Student: Which surface of prophage P2a protein 33, from Bacilli, does this nanobody cover? I number each chain sequentially, without an antibody scheme.

Target: MRAQKKPVVIEYEVFQDTVTCFNALQDKLRLDPLRVSYHDPDHPILKIETLEGTMTANIGDYIIKGVRGELYPCKPDIFKQTYDLLD

Starting binder: EVQLVESGGGVVQPGGSLRLSCAASGFTVSYANLYWYRQAAGIERELIASIRADGTTNYVDSVKGRFTISRDNSENTMYLQMNSLRAEDTGLYYCASVTEYDEDDDENSRSYWGQGTLVTVSS

Co-folded model of the target and the binder:
Amino acid sequence: MRAQKKPVVIEYEVFQDTVTCFNALQDKLRLDPLRVSYHDPDHPILKIETLEGTMTANIGDYIIKGVRGELYPCKPDIFKQTYDLLD
Amino acid sequence: EVQLVESGGGVVQPGGSLRLSCAASGFTVSYANLYWYRQAAGIERELIASIRADGTTNYVDSVKGRFTISRDNSENTMYLQMNSLRAEDTGLYYCASVTEYDEDDDENSRSYWGQGTLVTVSS
Repeated sequence: MRAQKKPVVIEYEVFQDTVTCFNALQDKLRLDPLRVSYHDPDHPILKIETLEGTMTANIGDYIIKGVRGELYPCKPDIFKQTYDLLD
Repeated sequence: EVQLVESGGGVVQPGGSLRLSCAASGFTVSYANLYWYRQAAGIERELIASIRADGTTNYVDSVKGRFTISRDNSENTMYLQMNSLRAEDTGLYYCASVTEYDEDDDENSRSYWGQGTLVTVSS
């Protein structure tokens, strides 16, 4: 049995430890950017609550808002393989 | 107990200056990432400045060149020097911190917030 996925447009932000990114995470994705671990100060880790539990994102990872509003992280190489940029 | 207490807000004319203070207790500011947020009436809270434990600073474009975040480790206090103030800078200013103090990767870092200090820029 075969099916074709309906095309959808998602929203995303790239995680950076910057004021601009923190405001974008809050304003566009409705995510708390202060849920971040600095256990290793050189490698901050953003924590994202999902339906499957808490996931993590490193600097440069893509934070995707799916069609139901669900948030999930995606590695840059996977994102580039699976999404076309519209902007 | 962790506490952040802001002070230094007030009424000032456009073009004026204020220095906000954020006195910390229950943790050492030298090991924390520290933040200034502001909230104007009817608008969501905006991150305007940050300073990392290593001293690296970042600013939102609207305050860059006018505001300076700093930390005085001997006073356990963070500051925001606000120059060339404009009417749009009016709002409630909060300090916040993120410190690492729990088990590795098993729990979120904890964030702490002050109660806010009001800045009014009016002609």

Tutor: It covers a target helix bearing V19 and F22, and a loop bearing L34 and Y38. The structures, and every verdict on whether binding rises, falls or stays put, are computed rather than measured.

Student: Binder Y35 rests on target F22 and L34 and hydrogen-bonds to Y38. In CDR3, E100 contacts target S37, Y38 and H39, while D106 grazes target K47. How does Y35V/E100Q/D106V change binding?

Tutor: It erodes predicted binding severely. The binder cannot be placed reliably, so no contacts tell us which mutation is responsible.

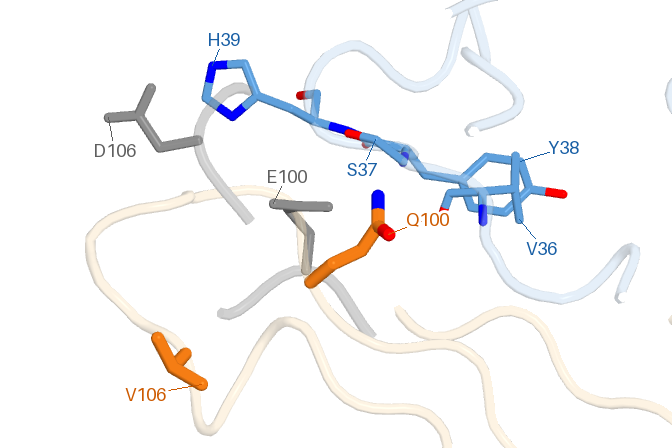
E100Q/D106V overlaid on the earlier pose near target V36 to H39, with old side chains gray, new ones orange and target residues blue. Throughout, dashed lines are the polar contacts of just the one model drawn; the text goes by what most predictions agree on, which may be fewer bonds.

Student: Judge Y35R alone, replacing that ring against target F22, L34 and Y38: does binding drop?

Tutor: Yes, it drops in the model. Arginine still lies against target F22 and L34, but hydrogen-bonds to the P33 backbone instead of Y38. Although binder D106 gains salt bridges to target R35 and K47, this greasy patch probably prefers a ring to a charge.

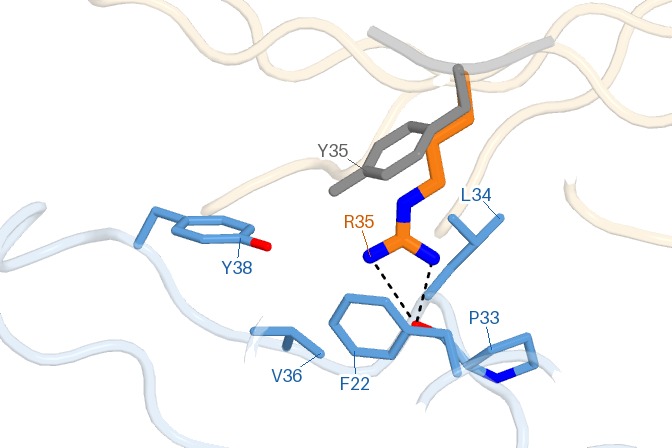
Y35R beside target F22, P33, L34 and Y38.

Student: A96, in CDR3, brushes target L34. With A96V, does the binder hold on any differently?

Tutor: Yes, it is predicted to hold on better, and this becomes the current lead. Valine also only brushes L34, so the contacts leave the gain unexplained.

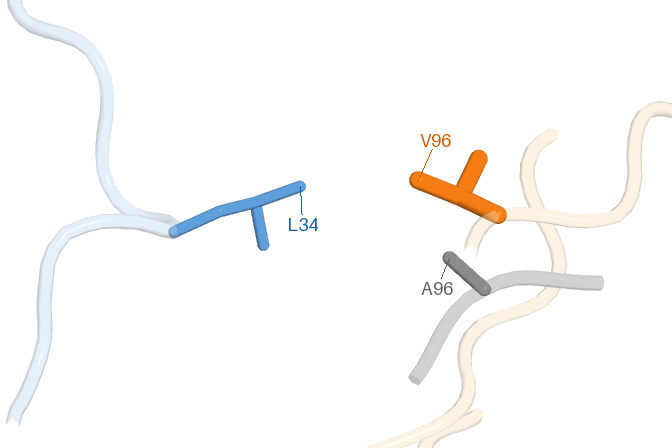
A96V beside target L34.

Student: N58, in CDR2, just reaches target D17 and V19. What does adding N58D do?

Tutor: It boosts computed binding and joins the current lead. Aspartate sits against target V19 and hydrogen-bonds to its backbone, while binder N33, Y35 and S111 pick up contacts. A carboxylate accepts backbone hydrogen bonds well, which may anchor this edge.

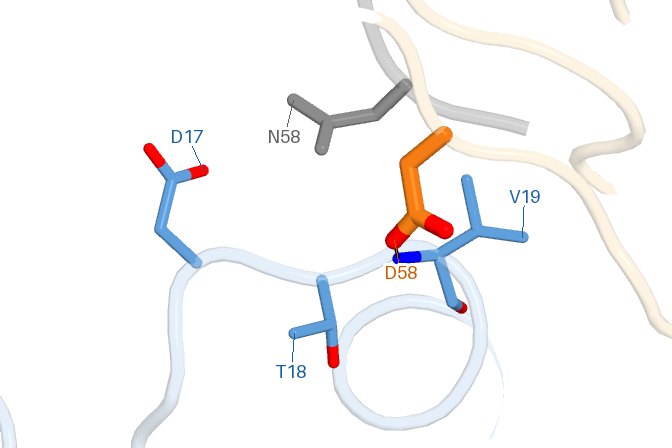
N58D beside target D17, T18 and V19.

Student: A53, also in CDR2, has no lasting target contact. Does binding drop with A53R?

Tutor: No, the prediction holds steady, and the current lead stays. Arginine reaches target P41 and binder N108 bonds to target K47, but binder V60 leaves target V19, perhaps cancelling the gains.

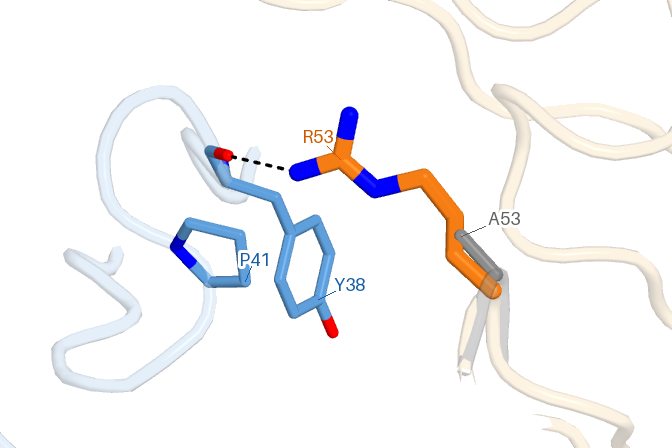
A53R near target Y38 and P41.

Student: N33, in CDR1, leans on target Y38 and hydrogen-bonds to it. Does N33K alter the hold?

Tutor: Not really; modelled binding is about the same, so it is set aside. Lysine keeps those contacts and adds a salt bridge to target D17, which may only repay the cost of pulling both charges from water.

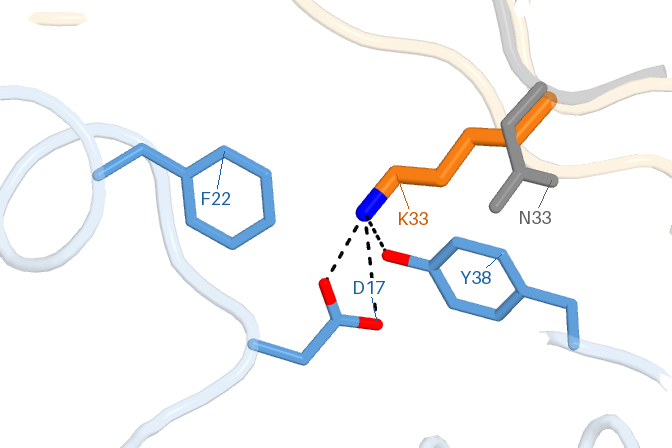
N33K with target D17, F22 and Y38.

Student: Y101, in CDR3, has no regular partner on the target. How does Y101D affect binding?

Tutor: It leaves predicted binding as is and is not kept. Aspartate finds no partner either, which probably explains the indifference.

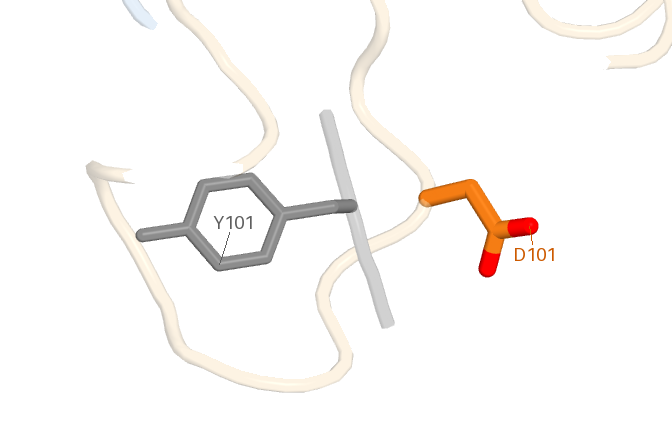
Y101D, with no target residue close enough to draw.

Student: Binder Y35 covers target F22 and L34, binder R52 bonds to target D17 and the P41 backbone, and binder D58 holds target V19. Does binding fall with Y35F/R52L/D58A?

Tutor: Yes, it falls steeply in the prediction, leaving no trustworthy pose. Removing several polar groups together may cost the binder its anchors, but their shares cannot be separated.

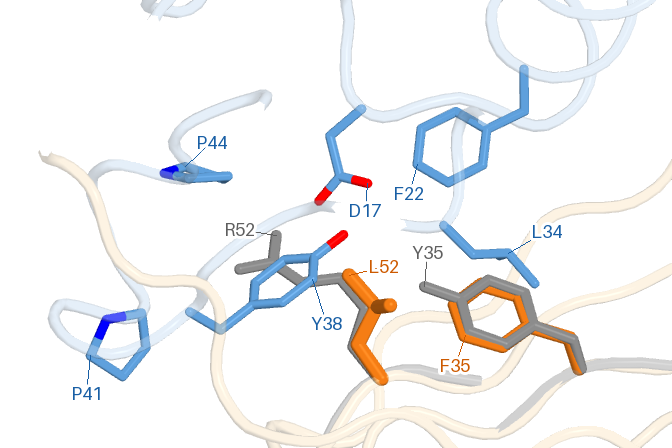
Y35F/R52L overlaid on the earlier pose near target D17, F22, L34 and P41.

Student: Besides binder Y35 on that patch, E100 hydrogen-bonds along target S37 to H39, and binder N108 skims target K47. Does Y35V/E100V/N108S hold on differently?

Tutor: Yes, it is expected to lose hold. Binder V35 has no stable contact, V100 only rests on target Y38, and S108 grazes target R35 and K47. Lost ring packing and lost hydrogen bonds could both contribute.

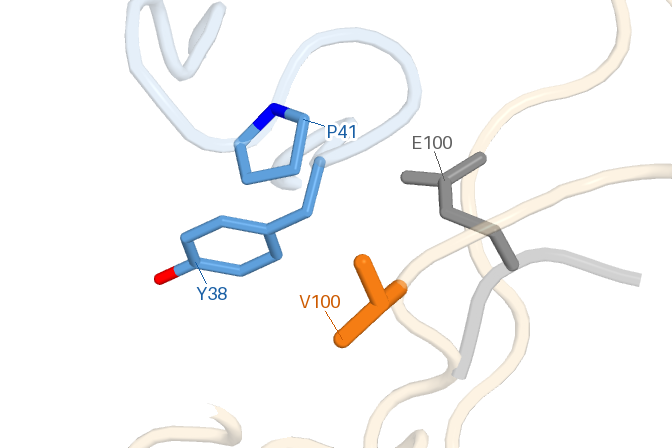
E100V near target Y38 and P41, with the old binder overlaid on the new pose.

Student: In CDR3, V98 touches target L34, E107 has no steady partner, and S109 bonds to the target's V36 backbone. What does V98E/E107S/S109K do?

Tutor: It sharply erodes computed binding. Binder E98 and K109 keep those contacts, but N33, Y35 and Y37 lose links to target Y38, F22 and L34, respectively. A charge against hydrophobic L34 is one suspect, though it is not isolated here.

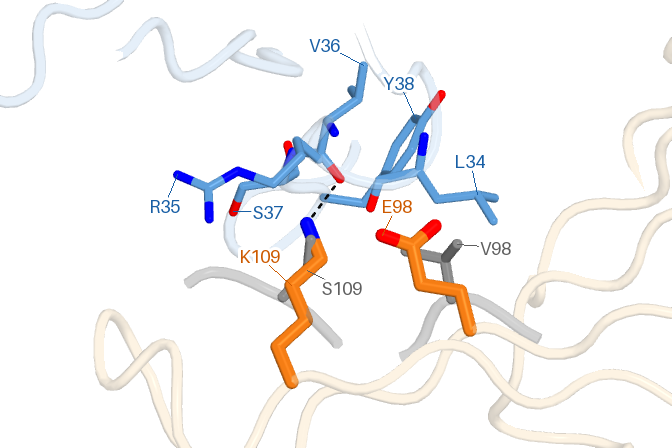
V98E/S109K along target L34 to Y38.

Student: Take the same binder N33 on target Y38, V98 on target L34, and unengaged E107. Does binding drop with N33K/V98I/E107F?

Tutor: No, it climbs in the model, making this design the current lead. Binder K33 adds the bridge to target D17, and I98 spans target L34, V36 and Y38. Binder F107 lies on target I45, K47 and T56, its backbone bonding to K47. Since N33K alone is neutral, the broader hydrophobic packing plausibly helps, though neither other mutation can claim sole credit.

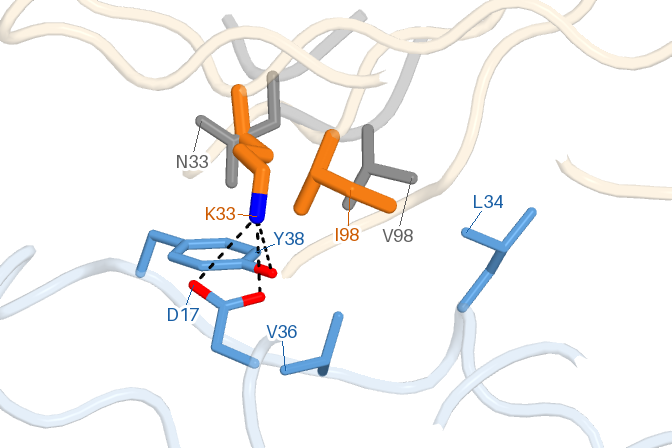
N33K/V98I with target D17, L34, V36 and Y38.

Student: Y59, in CDR2, hardly meets target V19. Does swapping in Y59K change the grip?

Tutor: Not really; the prediction is much as before, and the current lead stands. Lysine is equally peripheral, which may be why. Binder F107 shifts from target K47 and T56 toward H39 at no evident cost.

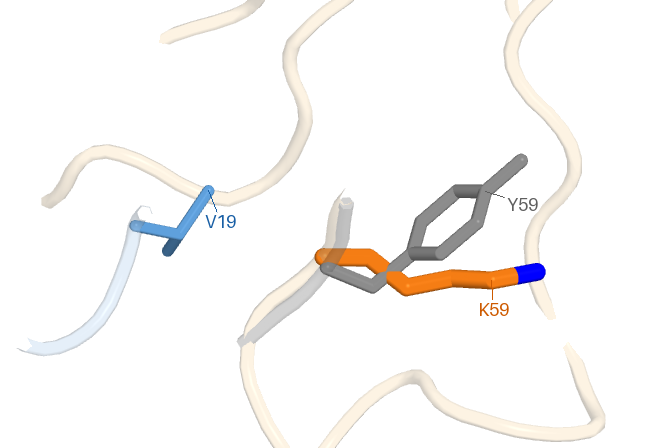
Y59K near target V19.

Student: T99, in CDR3, makes no consistent target contact. How does T99I change binding?

Tutor: Expected binding stays level, so threonine remains. Isoleucine does not engage the target either, and extra hydrophobicity presumably needs a surface to meet.

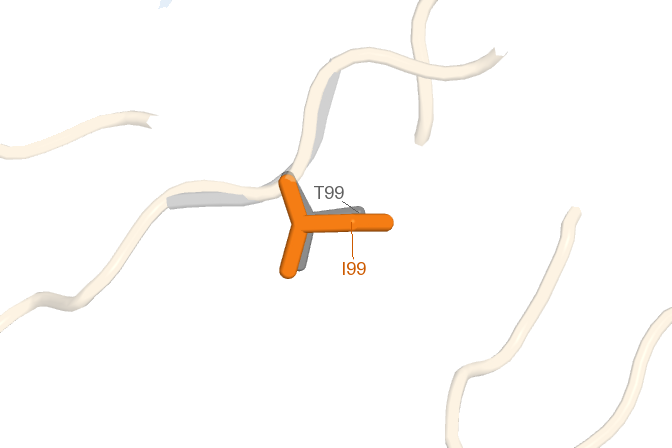
T99I, with no target residue near enough to show.

Student: Binder F107 lies across target I45, K47 and T56. Judge F107G: does binding drop?

Tutor: Yes, predicted binding drops. Glycine merely skims target S37 and K47. Despite some new contacts nearby, binder I98 loses target V36 and binder E100 loses target S37. The missing side chain, or glycine's flexibility, may unsettle CDR3.

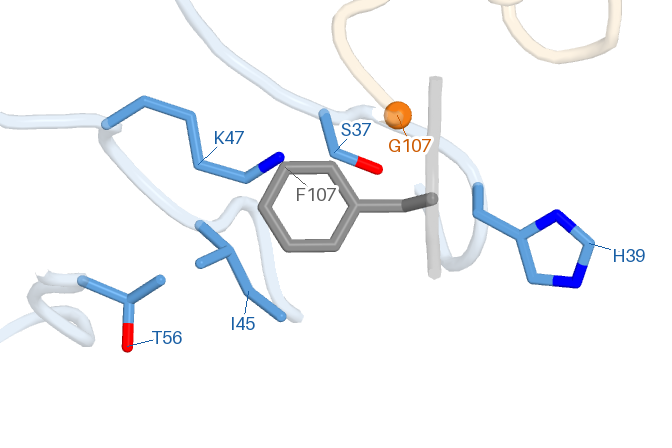
F107G near target S37, I45, K47 and T56.

Student: If F107H replaces that same ring, is the hold any different?

Tutor: Not really, by the computation, so phenylalanine stays. Histidine loses the packing but retains the backbone bond to target K47, and binder N108 adds another bond to K47. Polar contacts may compensate.

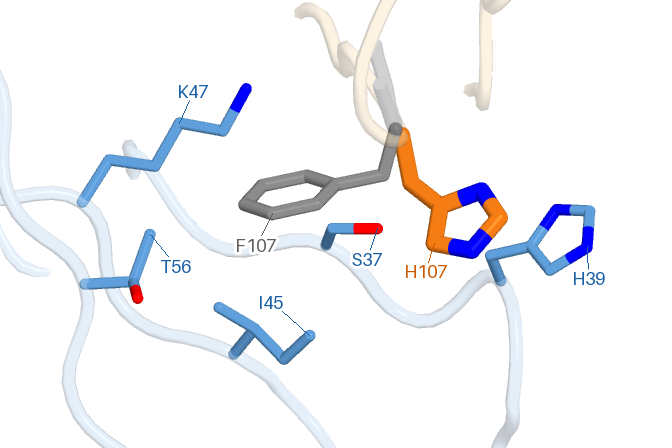
F107H near target I45, K47 and T56.

Student: And what does F107M do, exchanging the ring on target I45, K47 and T56 for a flexible chain?

Tutor: It leaves modelled binding about the same and is not adopted. Methionine settles on target K47 and T54, while binder D106 bonds to target S37 and K47. An aromatic ring therefore seems optional here.

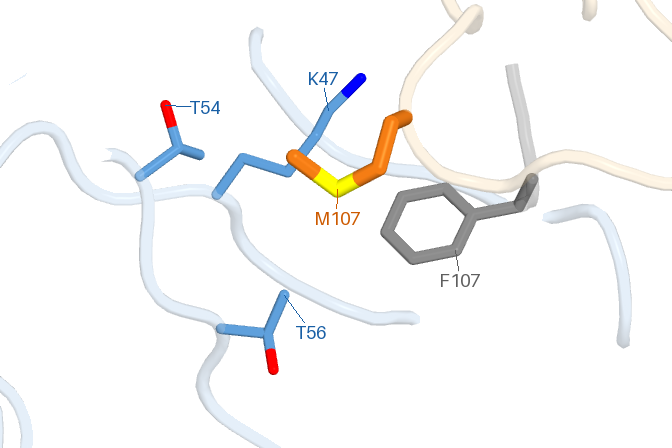
F107M near target K47, T54 and T56, with the old binder overlaid on the new pose.

Student: Which design comes out best overall?

Tutor: The one carrying N33K/N58D/A96V/V98I/E107F. It is predicted to bind far better than the starting binder, with a confidently modelled interface.

Final binder: EVQLVESGGGVVQPGGSLRLSCAASGFTVSYAKLYWYRQAAGIERELIASIRADGTTDYVDSVKGRFTISRDNSENTMYLQMNSLRAEDTGLYYCVSITEYDEDDDFNSRSYWGQGTLVTVSS

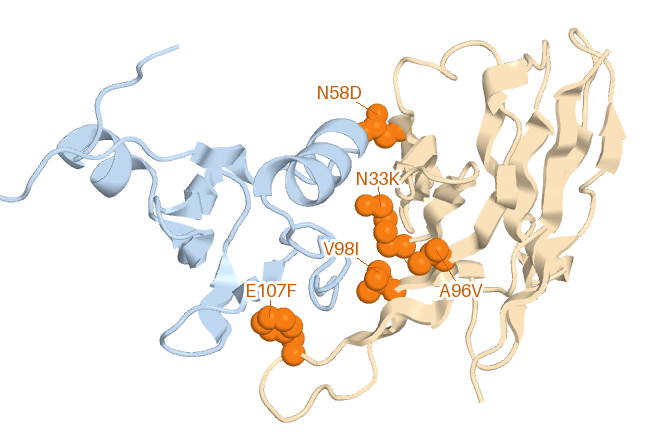
The final complex, with the target pale blue, the binder pale orange and side chains that differ from the start as orange spheres.

Student: What does this target want from a binder?

Tutor: The predictions favor hydrophobic cover for target V19, F22, L34 and V36, supplied by binder Y35 and I98 with framework Y37, L47, V60 and W113. They also favor valine at binder position 96, for unclear reasons, and a sizeable side chain at 107, where phenylalanine, histidine and methionine serve similarly.

Around that core they favor polar partners, most clearly binder D58 at the target's V19 backbone. The best design also keeps binder E100 along target S37 to H39, and pairs binder E44 with target R30 and binder R52 with target D42.

They argue against arginine at binder position 35 and glycine at 107. Less certainly, because the mutations come in groups, they discourage shrinking Y35, charging position 98, or stripping polar groups from binder positions 52, 58 and 100. An extra salt bridge alone, or a mutation that never reaches the target, need not improve predicted binding.